# Shaping a nanobody against an oxidase-family protein

A proline sits midway along a surface loop of the target, a pyridoxamine 5'-phosphate oxidase N-terminal domain-containing protein, with a tyrosine on one side and charged residues on the other. The starting nanobody meets this stretch with all three of its binding loops, CDR1 to CDR3. Every structure and effect on binding here is a model's presumably reasonable guess rather than a measurement.

Target sequence: MLDPDVRRVLDGTSIAHLATALPDGSPHTVPLWIGTHGDQIVFLTGPGSRKARNLRRDPRLALSIAPADNPFEPVVVRGRVVEWLDGDAAWEIIDQLCTKYTGAPYPRDEERVVAVIEPERQTVGVG

Starting nanobody: QVQLVESGGGLVQPGGSLRLSCAASGFTFSDYAMTWVRQAPGKGPEWIATISKKDNTTYADSTKGRFTISRDNAKNTLYLQMTSLKPEDTALYYCARMVIEGDLGLRYDYRGPGTQVTVSS

Computed backbone of the complex, before any changes:
Amino acid sequence: MLDPDVRRVLDGTSIAHLATALPDGSPHTVPLWIGTHGDQIVFLTGPGSRKARNLRRDPRLALSIAPADNPFEPVVVRGRVVEWLDGDAAWEIIDQLCTKYTGAPYPRDEERVVAVIEPERQTVGVG
Amino acid sequence: QVQLVESGGGLVQPGGSLRLSCAASGFTFSDYAMTWVRQAPGKGPEWIATISKKDNTTYADSTKGRFTISRDNAKNTLYLQMTSLKPEDTALYYCARMVIEGDLGLRYDYRGPGTQVTVSS
């Protein structure tokens, strides 16, 4: 179940930073669009991306979001990918994410999938 | 240098039709998704339609069924065919190039100056 303050930040338009593990256990981090779907966290990616390959091997992740309008109330989440969506189910979410950030749906050119994340730990505020 | 120049706007009566053009230069036009956006006075920008690199089209609900986006890659030109025009379609219409920045997301990196469409009796 998502903390209301965490949900508010995830539903906003701030950029999230995703941490994943490389094959040798080293950390990898990238910025991305983030959102919610029910009580789960979602993002889109190319299915062959570094983050997708990392998460298929080791589904554990962390997210950090420093909201642009209040960077002193960051959100940090630890969790894991529990499902990968493709096809129409994925594209419904992809369009919602793209519309949230850009006002328009996502162009249908490249294959995209959606990672579905179960949150395990949630933190609000500076550490 | 990237350039986008719209044309084809004007004054038209309700129920009328217009065809807007967006002439592109300075880049490989076929490598980019392109979009039409409009902005009415005192309002924020409103997305109208997108055409992908592979000619897949999507439309805003407000204009679906009345507007058709298309492209001619040989002429480096994007089009918007508008029919059944209404007074609420009055706006500055501009085209924009879309860029996907890896897996971060996408944005419009260039837009034209726009062409005015005015629908009034």
């Amino acid at each position: 179940m998502l903390d209301p303050d965490v949900r508010r930040v995830l539903d906003g338009t701030s950029i999230a930073h995703l941490a994943t593990a490389l094959p040798d256990g080293s950390p990898h981090t990238v910025p991305l669009w983030i959102g919610t779907h029910g009580d789960q966290i979602v993002f889109l990616t190319g299915p062959g991306s570094r983050k997708a390959r990392n998460l298929r091997r080791d589904p554990r992740l962390a997210l950090s979001i420093a909201p642009a309008d209040n960077p002193f109330e960051p959100v940090v989440v630890r969790g894991r990918v529990v499902e990968w969506l493709d096809g129409d189910a994925a594209w419904e979410i992809i369009d919602q994410l793209c519309t949230k950030y850009t006002g328009a749906p996502y162009p249908r050119d490249e294959e995209r999938v959606v990672a579905v994340i179960e949150p395990e730990r949630q933190t609000v505020g500076v550490g | 240098q990237v350039q986008l120049v719209e044309s084809g706007g004007g004054l038209v009566q309700p129920g009328g039709s217009l065809r807007l053009s967006c002439a592109a230069s300075g880049f490989t036009f076929s490598d980019y998704a392109m979009t039409w956006v409009r902005q009415a006075p005192g309002k924020g920008p409103e997305w109208i339609a997108t055409i992908s690199k592979k000619d897949n089209t999507t439309y805003a609900d407000s204009t679906k069924g009345r507007f058709t986006i298309s492209r001619d890659n040989a002429k480096n030109t994007l089009y918007l065919q508008m029919t059944s025009l209404k007074p609420e379609d009055t706006a500055l219409y501009y085209c924009a190039r879309m860029v996907i920045e890896g897996d971060l997301g996408l944005r419009y990196d260039y837009r034209g100056p726009g062409t005015q469409v005015t629908v009034s009796s």

Numbering runs sequentially along each chain, without an antibody scheme. Each round mutates the parent sequence, the best nanobody so far.

## 1. Positions 52 and 108

Serine 52 to histidine is paired with tyrosine 108 to leucine. Ser52, in CDR2, hydrogen-bonds to target Asp109 and the Arg108 backbone, while binder Tyr108, in CDR3, grazes target Thr102 and Ala104. Predicted binding is much weaker. No reliable complex emerges, and the two effects cannot be separated.

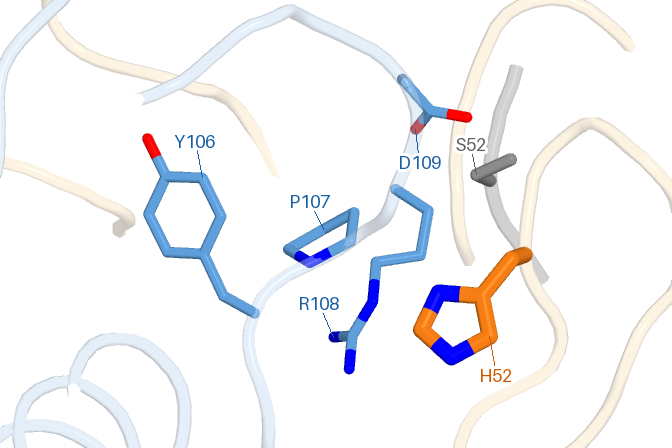
Serine 52 (gray) to histidine (orange), with target Tyr106 to Asp109 in blue. Dashes in these pictures mark polar contacts in a single prediction; the text counts only contacts that most of the models share.

## 2. Position 56

Asparagine 56 to histidine alters a CDR2 residue that rests against target Arg108 and hydrogen-bonds to its backbone. Predicted affinity is essentially unchanged, so the parent sequence stays. Histidine keeps the packing without the bond, suggesting that bond is dispensable.

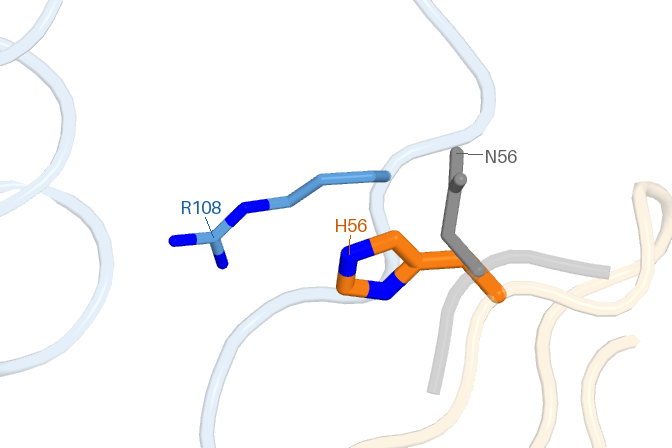
Asparagine 56 to histidine, beside target Arg108.

## 3. Positions 52 and 54

Serine 52 to tryptophan and lysine 54 to arginine change two CDR2 residues that hydrogen-bond to target Asp109. The pair is predicted to weaken binding greatly. Its placement is uncertain, but tryptophan may be too bulky for the serine's space.

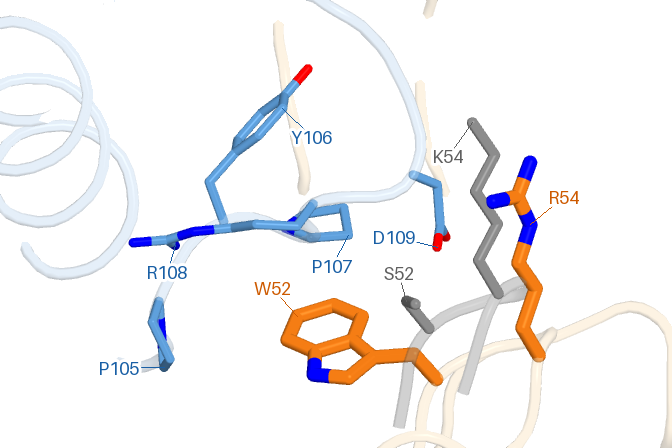
Serine 52 to tryptophan and lysine 54 to arginine, with target Pro105 to Asp109.

## 4. Positions 52 and 108

Serine 52 to arginine comes with tyrosine 108 to phenylalanine, at the binder's contacts with target Asp109 and Thr102 respectively. The predicted effect is strongly negative. New contacts cannot be trusted, though the long arginine seems a likelier cause than the loss of a peripheral hydroxyl.

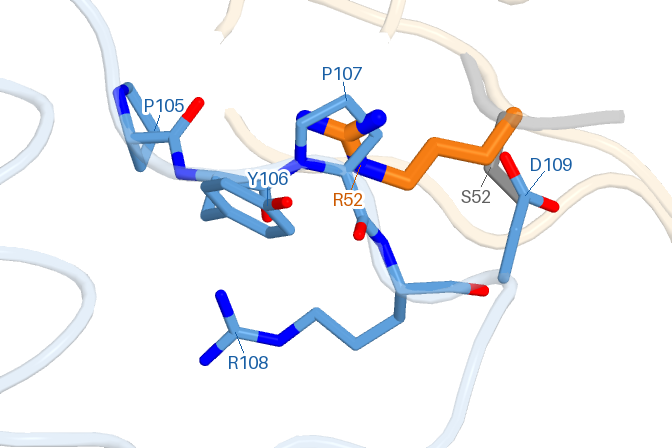
Serine 52 to arginine, overlaid on the parent pose beside target Pro105 to Asp109.

## 5. Positions 33 and 103

The mutations are alanine 33 to tyrosine in CDR1 and aspartate 103 to serine in CDR3. Ala33 touches target Pro107; Asp103 hydrogen-bonds to target Thr45 and Gly46 and forms a salt bridge with Lys51. Predicted binding is about the same, and neither is kept.

Tyr33 adds a hydrogen bond to target Asp109, and Ser103 shifts to target Val30 and Pro31, while binder Ser52 and Lys53 lose some contacts. Gains and losses plausibly cancel.

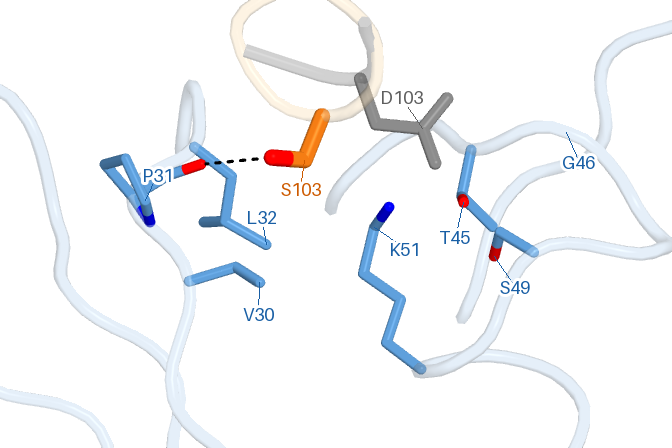
Aspartate 103 to serine, near target Val30, Pro31, Thr45 and Lys51.

## 6. Positions 100 and 108

In CDR3, isoleucine 100 to asparagine accompanies tyrosine 108 to glycine. The isoleucine lies against target Tyr106, and the tyrosine skims target Thr102 and Ala104. The predicted effect is neutral, and the parent sequence stands. Neither replacement holds a steady contact, so both original side chains probably contribute little.

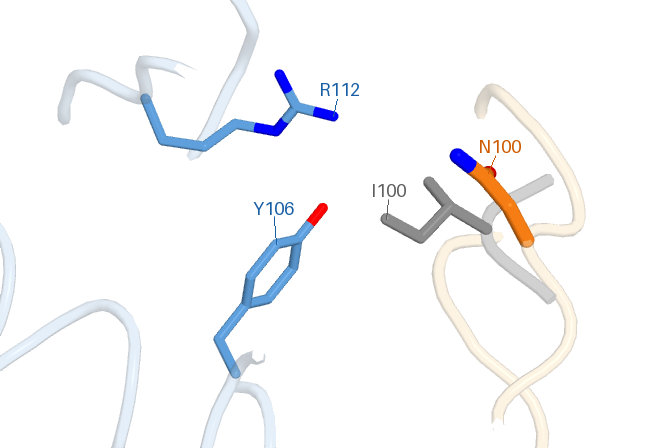
Isoleucine 100 to asparagine, with target Tyr106 and Arg112.

## 7. Positions 52 and 56

Serine 52 to aspartate and asparagine 56 to serine replace two hydrogen-bond partners of the target's Arg108 backbone. This is a far poorer predicted binder. No dependable pose is found; aspartate may crowd the loop or repel target Asp109.

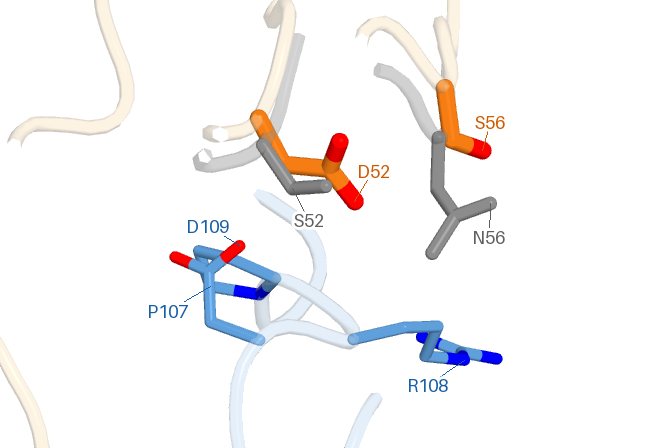
Serine 52 to aspartate and asparagine 56 to serine, with target Pro107 to Asp109.

## 8. Position 52

Serine 52 to asparagine is the sole mutation, at the residue bonded to target Arg108 and Asp109. Predicted affinity is lower, and the nanobody has no clear placement. Even a modestly larger polar residue is disfavored, which suggests a tight space and fits the earlier substitutions here.

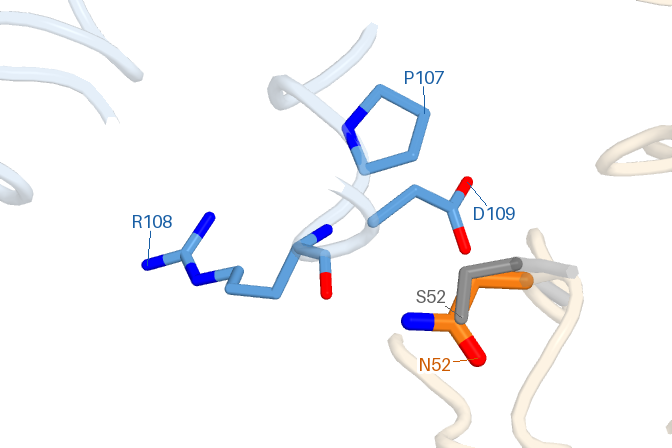
Serine 52 to asparagine, beside target Pro107 to Asp109.

## 9. Positions 52 and 105

Serine 52 to tyrosine, facing target Asp109, joins glycine 105 to glutamine, where CDR3 brushes target Trp33. Predicted binding is far weaker. The complex is unresolved, but a ring at position 52 would again fit the crowding explanation.

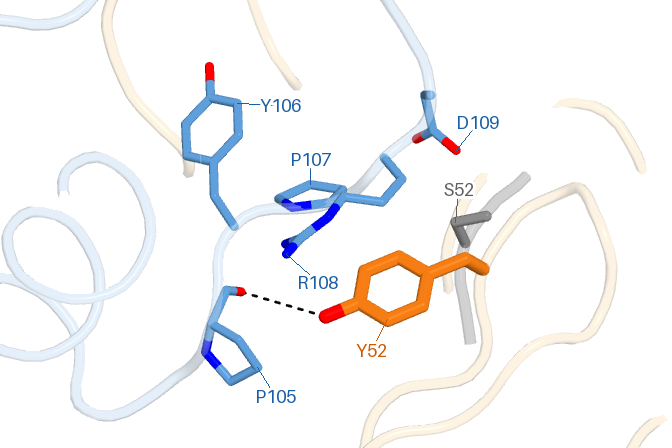
Serine 52 to tyrosine, with target Pro105 to Asp109.

## 10. Position 53

Lysine 53 to histidine changes a CDR2 residue that contacts target Asp109 and forms a salt bridge with Glu110. The mutation is predicted to weaken binding. There is no firm pose to inspect, but a shorter, mostly neutral histidine probably cannot keep that charge pairing.

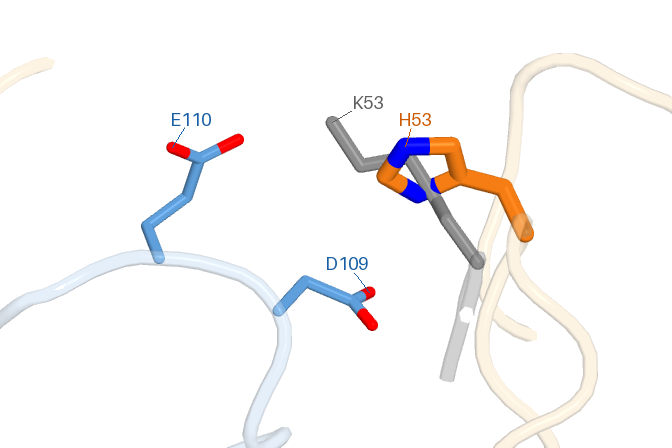
Lysine 53 to histidine, beside target Asp109 and Glu110.

## 11. Positions 54 and 106

Lysine 54 to glycine is combined with leucine 106 to tyrosine. Lys54 bonds to target Asp109, while Leu106 of CDR3 nestles among target Trp33, Cys98, Thr102, Tyr106 and Pro107. The result is a poorer predicted binder with uncertain geometry. Tyrosine may overfill the pocket, or glycine may loosen CDR2.

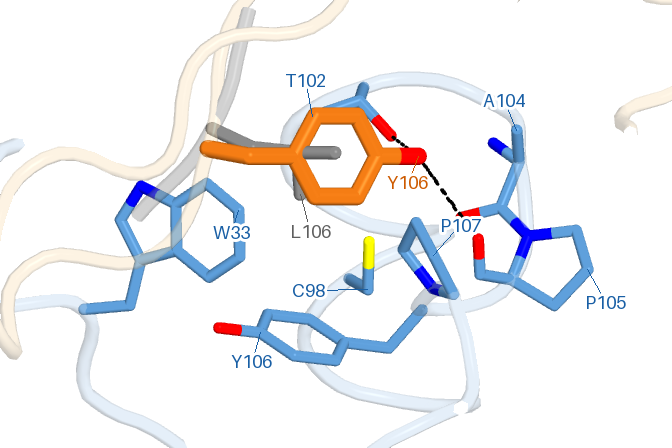
Leucine 106 to tyrosine, among target Trp33, Cys98, Thr102 and Tyr106.

## 12. Positions 52 and 106

Serine 52 to tryptophan and leucine 106 to glutamine alter both the bond to target Asp109 and the packing by target Trp33. Predicted affinity is much lower. Without a credible complex, crowding and a polar amide in a greasy pocket are both possible causes.

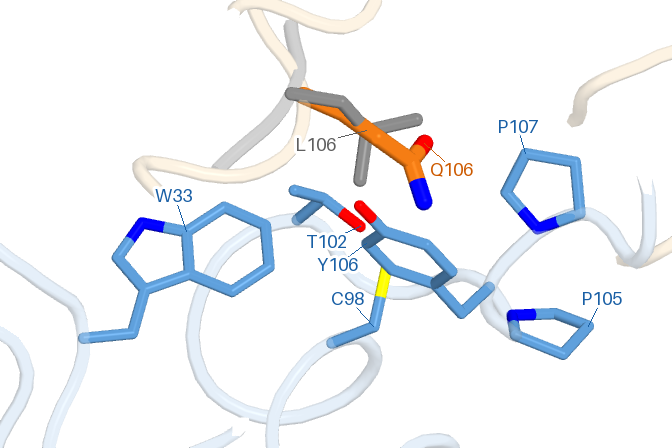
Leucine 106 to glutamine, among target Trp33, Cys98, Thr102 and Pro107.

## 13. Position 58

Threonine 58 to glutamine changes a CDR2 residue that only just reaches target Pro105. Predicted binding is much stronger, and this variant becomes the parent sequence. Gln58 lies against that proline and hydrogen-bonds to the backbone of target Tyr106. Its extra length apparently brings an amide to a backbone group that threonine cannot reach.

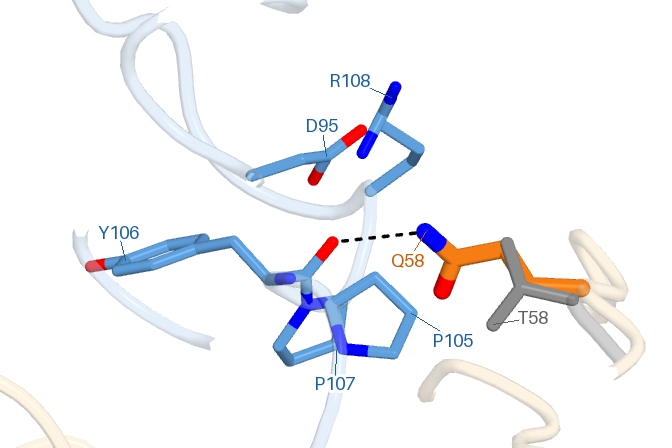
Threonine 58 to glutamine, with target Asp95 and Pro105 to Arg108.

## 14. Positions 50 and 53

Threonine 50 to lysine comes with lysine 53 to aspartate, both in CDR2. Thr50 lightly touches target Pro107, and Lys53 pairs with target Glu110. The predicted effect is sharply negative, so both are discarded. The pose is unreliable; aspartate may repel the acidic loop, and lysine may not fit beside the proline.

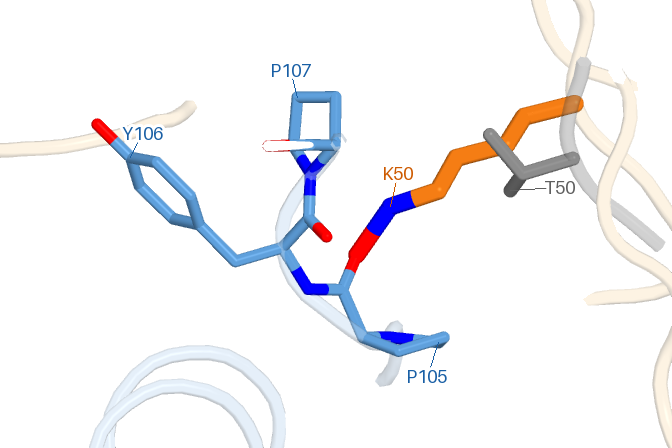
Threonine 50 to lysine, beside target Pro105 to Pro107.

## 15. Positions 104 and 105

Leucine 104 to aspartate and glycine 105 to leucine change neighbors in CDR3. Leu104 contacts target Ile15, Pro31, Leu32 and Trp33, while Gly105 merely grazes that tryptophan. Together they are predicted to strengthen binding, and both are carried forward.

Leu105 now covers target Pro31, Leu32 and Trp33. Asp104 hydrogen-bonds to target Thr45, Gly46 and Tyr106 and forms salt bridges with Lys51 and Arg112. The loop seems to gain polar partners while keeping a leucine on the hydrophobic patch, though neither mutation can be credited alone.

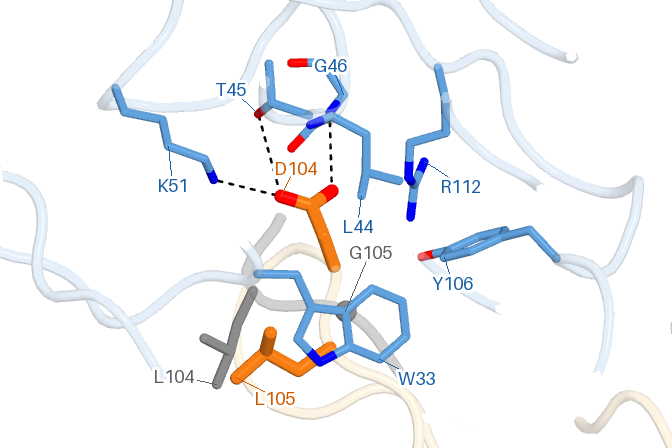
Leucine 104 to aspartate and glycine 105 to leucine, with the old binder overlaid on the new pose near target Trp33, Thr45, Lys51 and Arg112.

## 16. Positions 101 and 108

Glutamate 101 to arginine accompanies tyrosine 108 to leucine in CDR3. Glu101 has no lasting target contact, and Tyr108 brushes target Thr102 and Ala104. Predicted affinity is higher, and both are kept.

Neither new residue adds a contact. Elsewhere, binder Ile100, Asp103 and Leu106 gain packing against target Tyr106, Ser49 and Thr102 respectively, while binder Asp104 loses contacts, including its salt bridge to target Lys51. These mixed shifts do not clearly explain the gain.

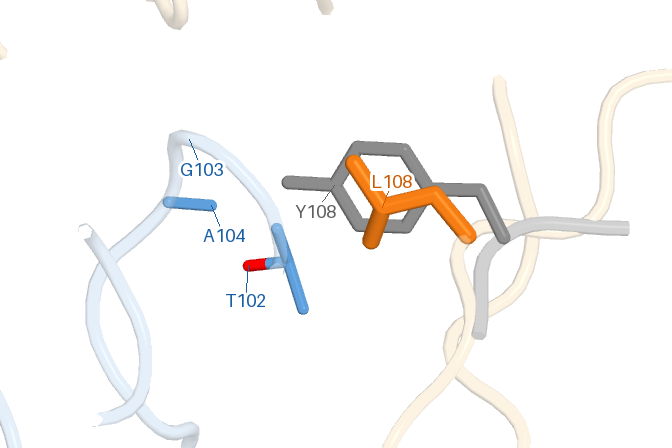
Tyrosine 108 to leucine, beside target Thr102 to Ala104.

## What the target wants

The best design comes from round 16 and carries Gln58, Arg101, Asp104, Leu105 and Leu108. It is a far better predicted binder than the start.

Final nanobody: QVQLVESGGGLVQPGGSLRLSCAASGFTFSDYAMTWVRQAPGKGPEWIATISKKDNTQYADSTKGRFTISRDNAKNTLYLQMTSLKPEDTALYYCARMVIRGDDLLRLDYRGPGTQVTVSS

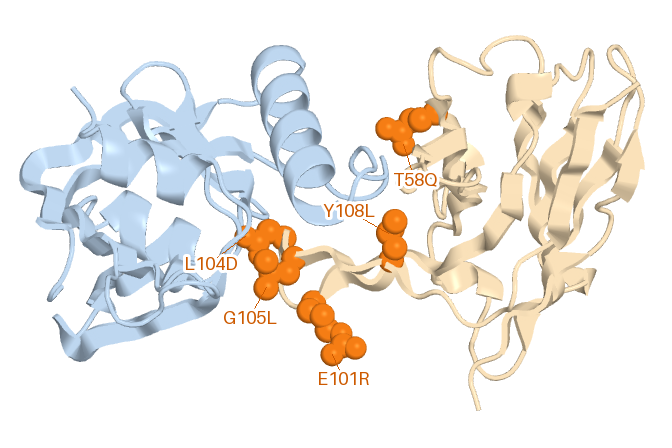
The final complex, with the target pale blue, the binder pale orange and mutated side chains as orange spheres.

The predictions favor a CDR2 that closely follows the target loop from Pro105 to Glu110. On the binder, that means a small serine at 52, a lysine at 53 facing the acidic residues, and a glutamine at 58 long enough to reach the backbone. In CDR3, they favor leucines at 105 and 106 around target Trp33, alongside aspartate at 104. Arg101 and Leu108 are supported only as a pair.

Binder positions 33, 56, 100, 103 and 108 appear more forgiving. The predictions argue against enlarging Ser52 or removing the positive charge at 53 and, less certainly, against a long charged residue at 50 or a bulky or polar one at 106.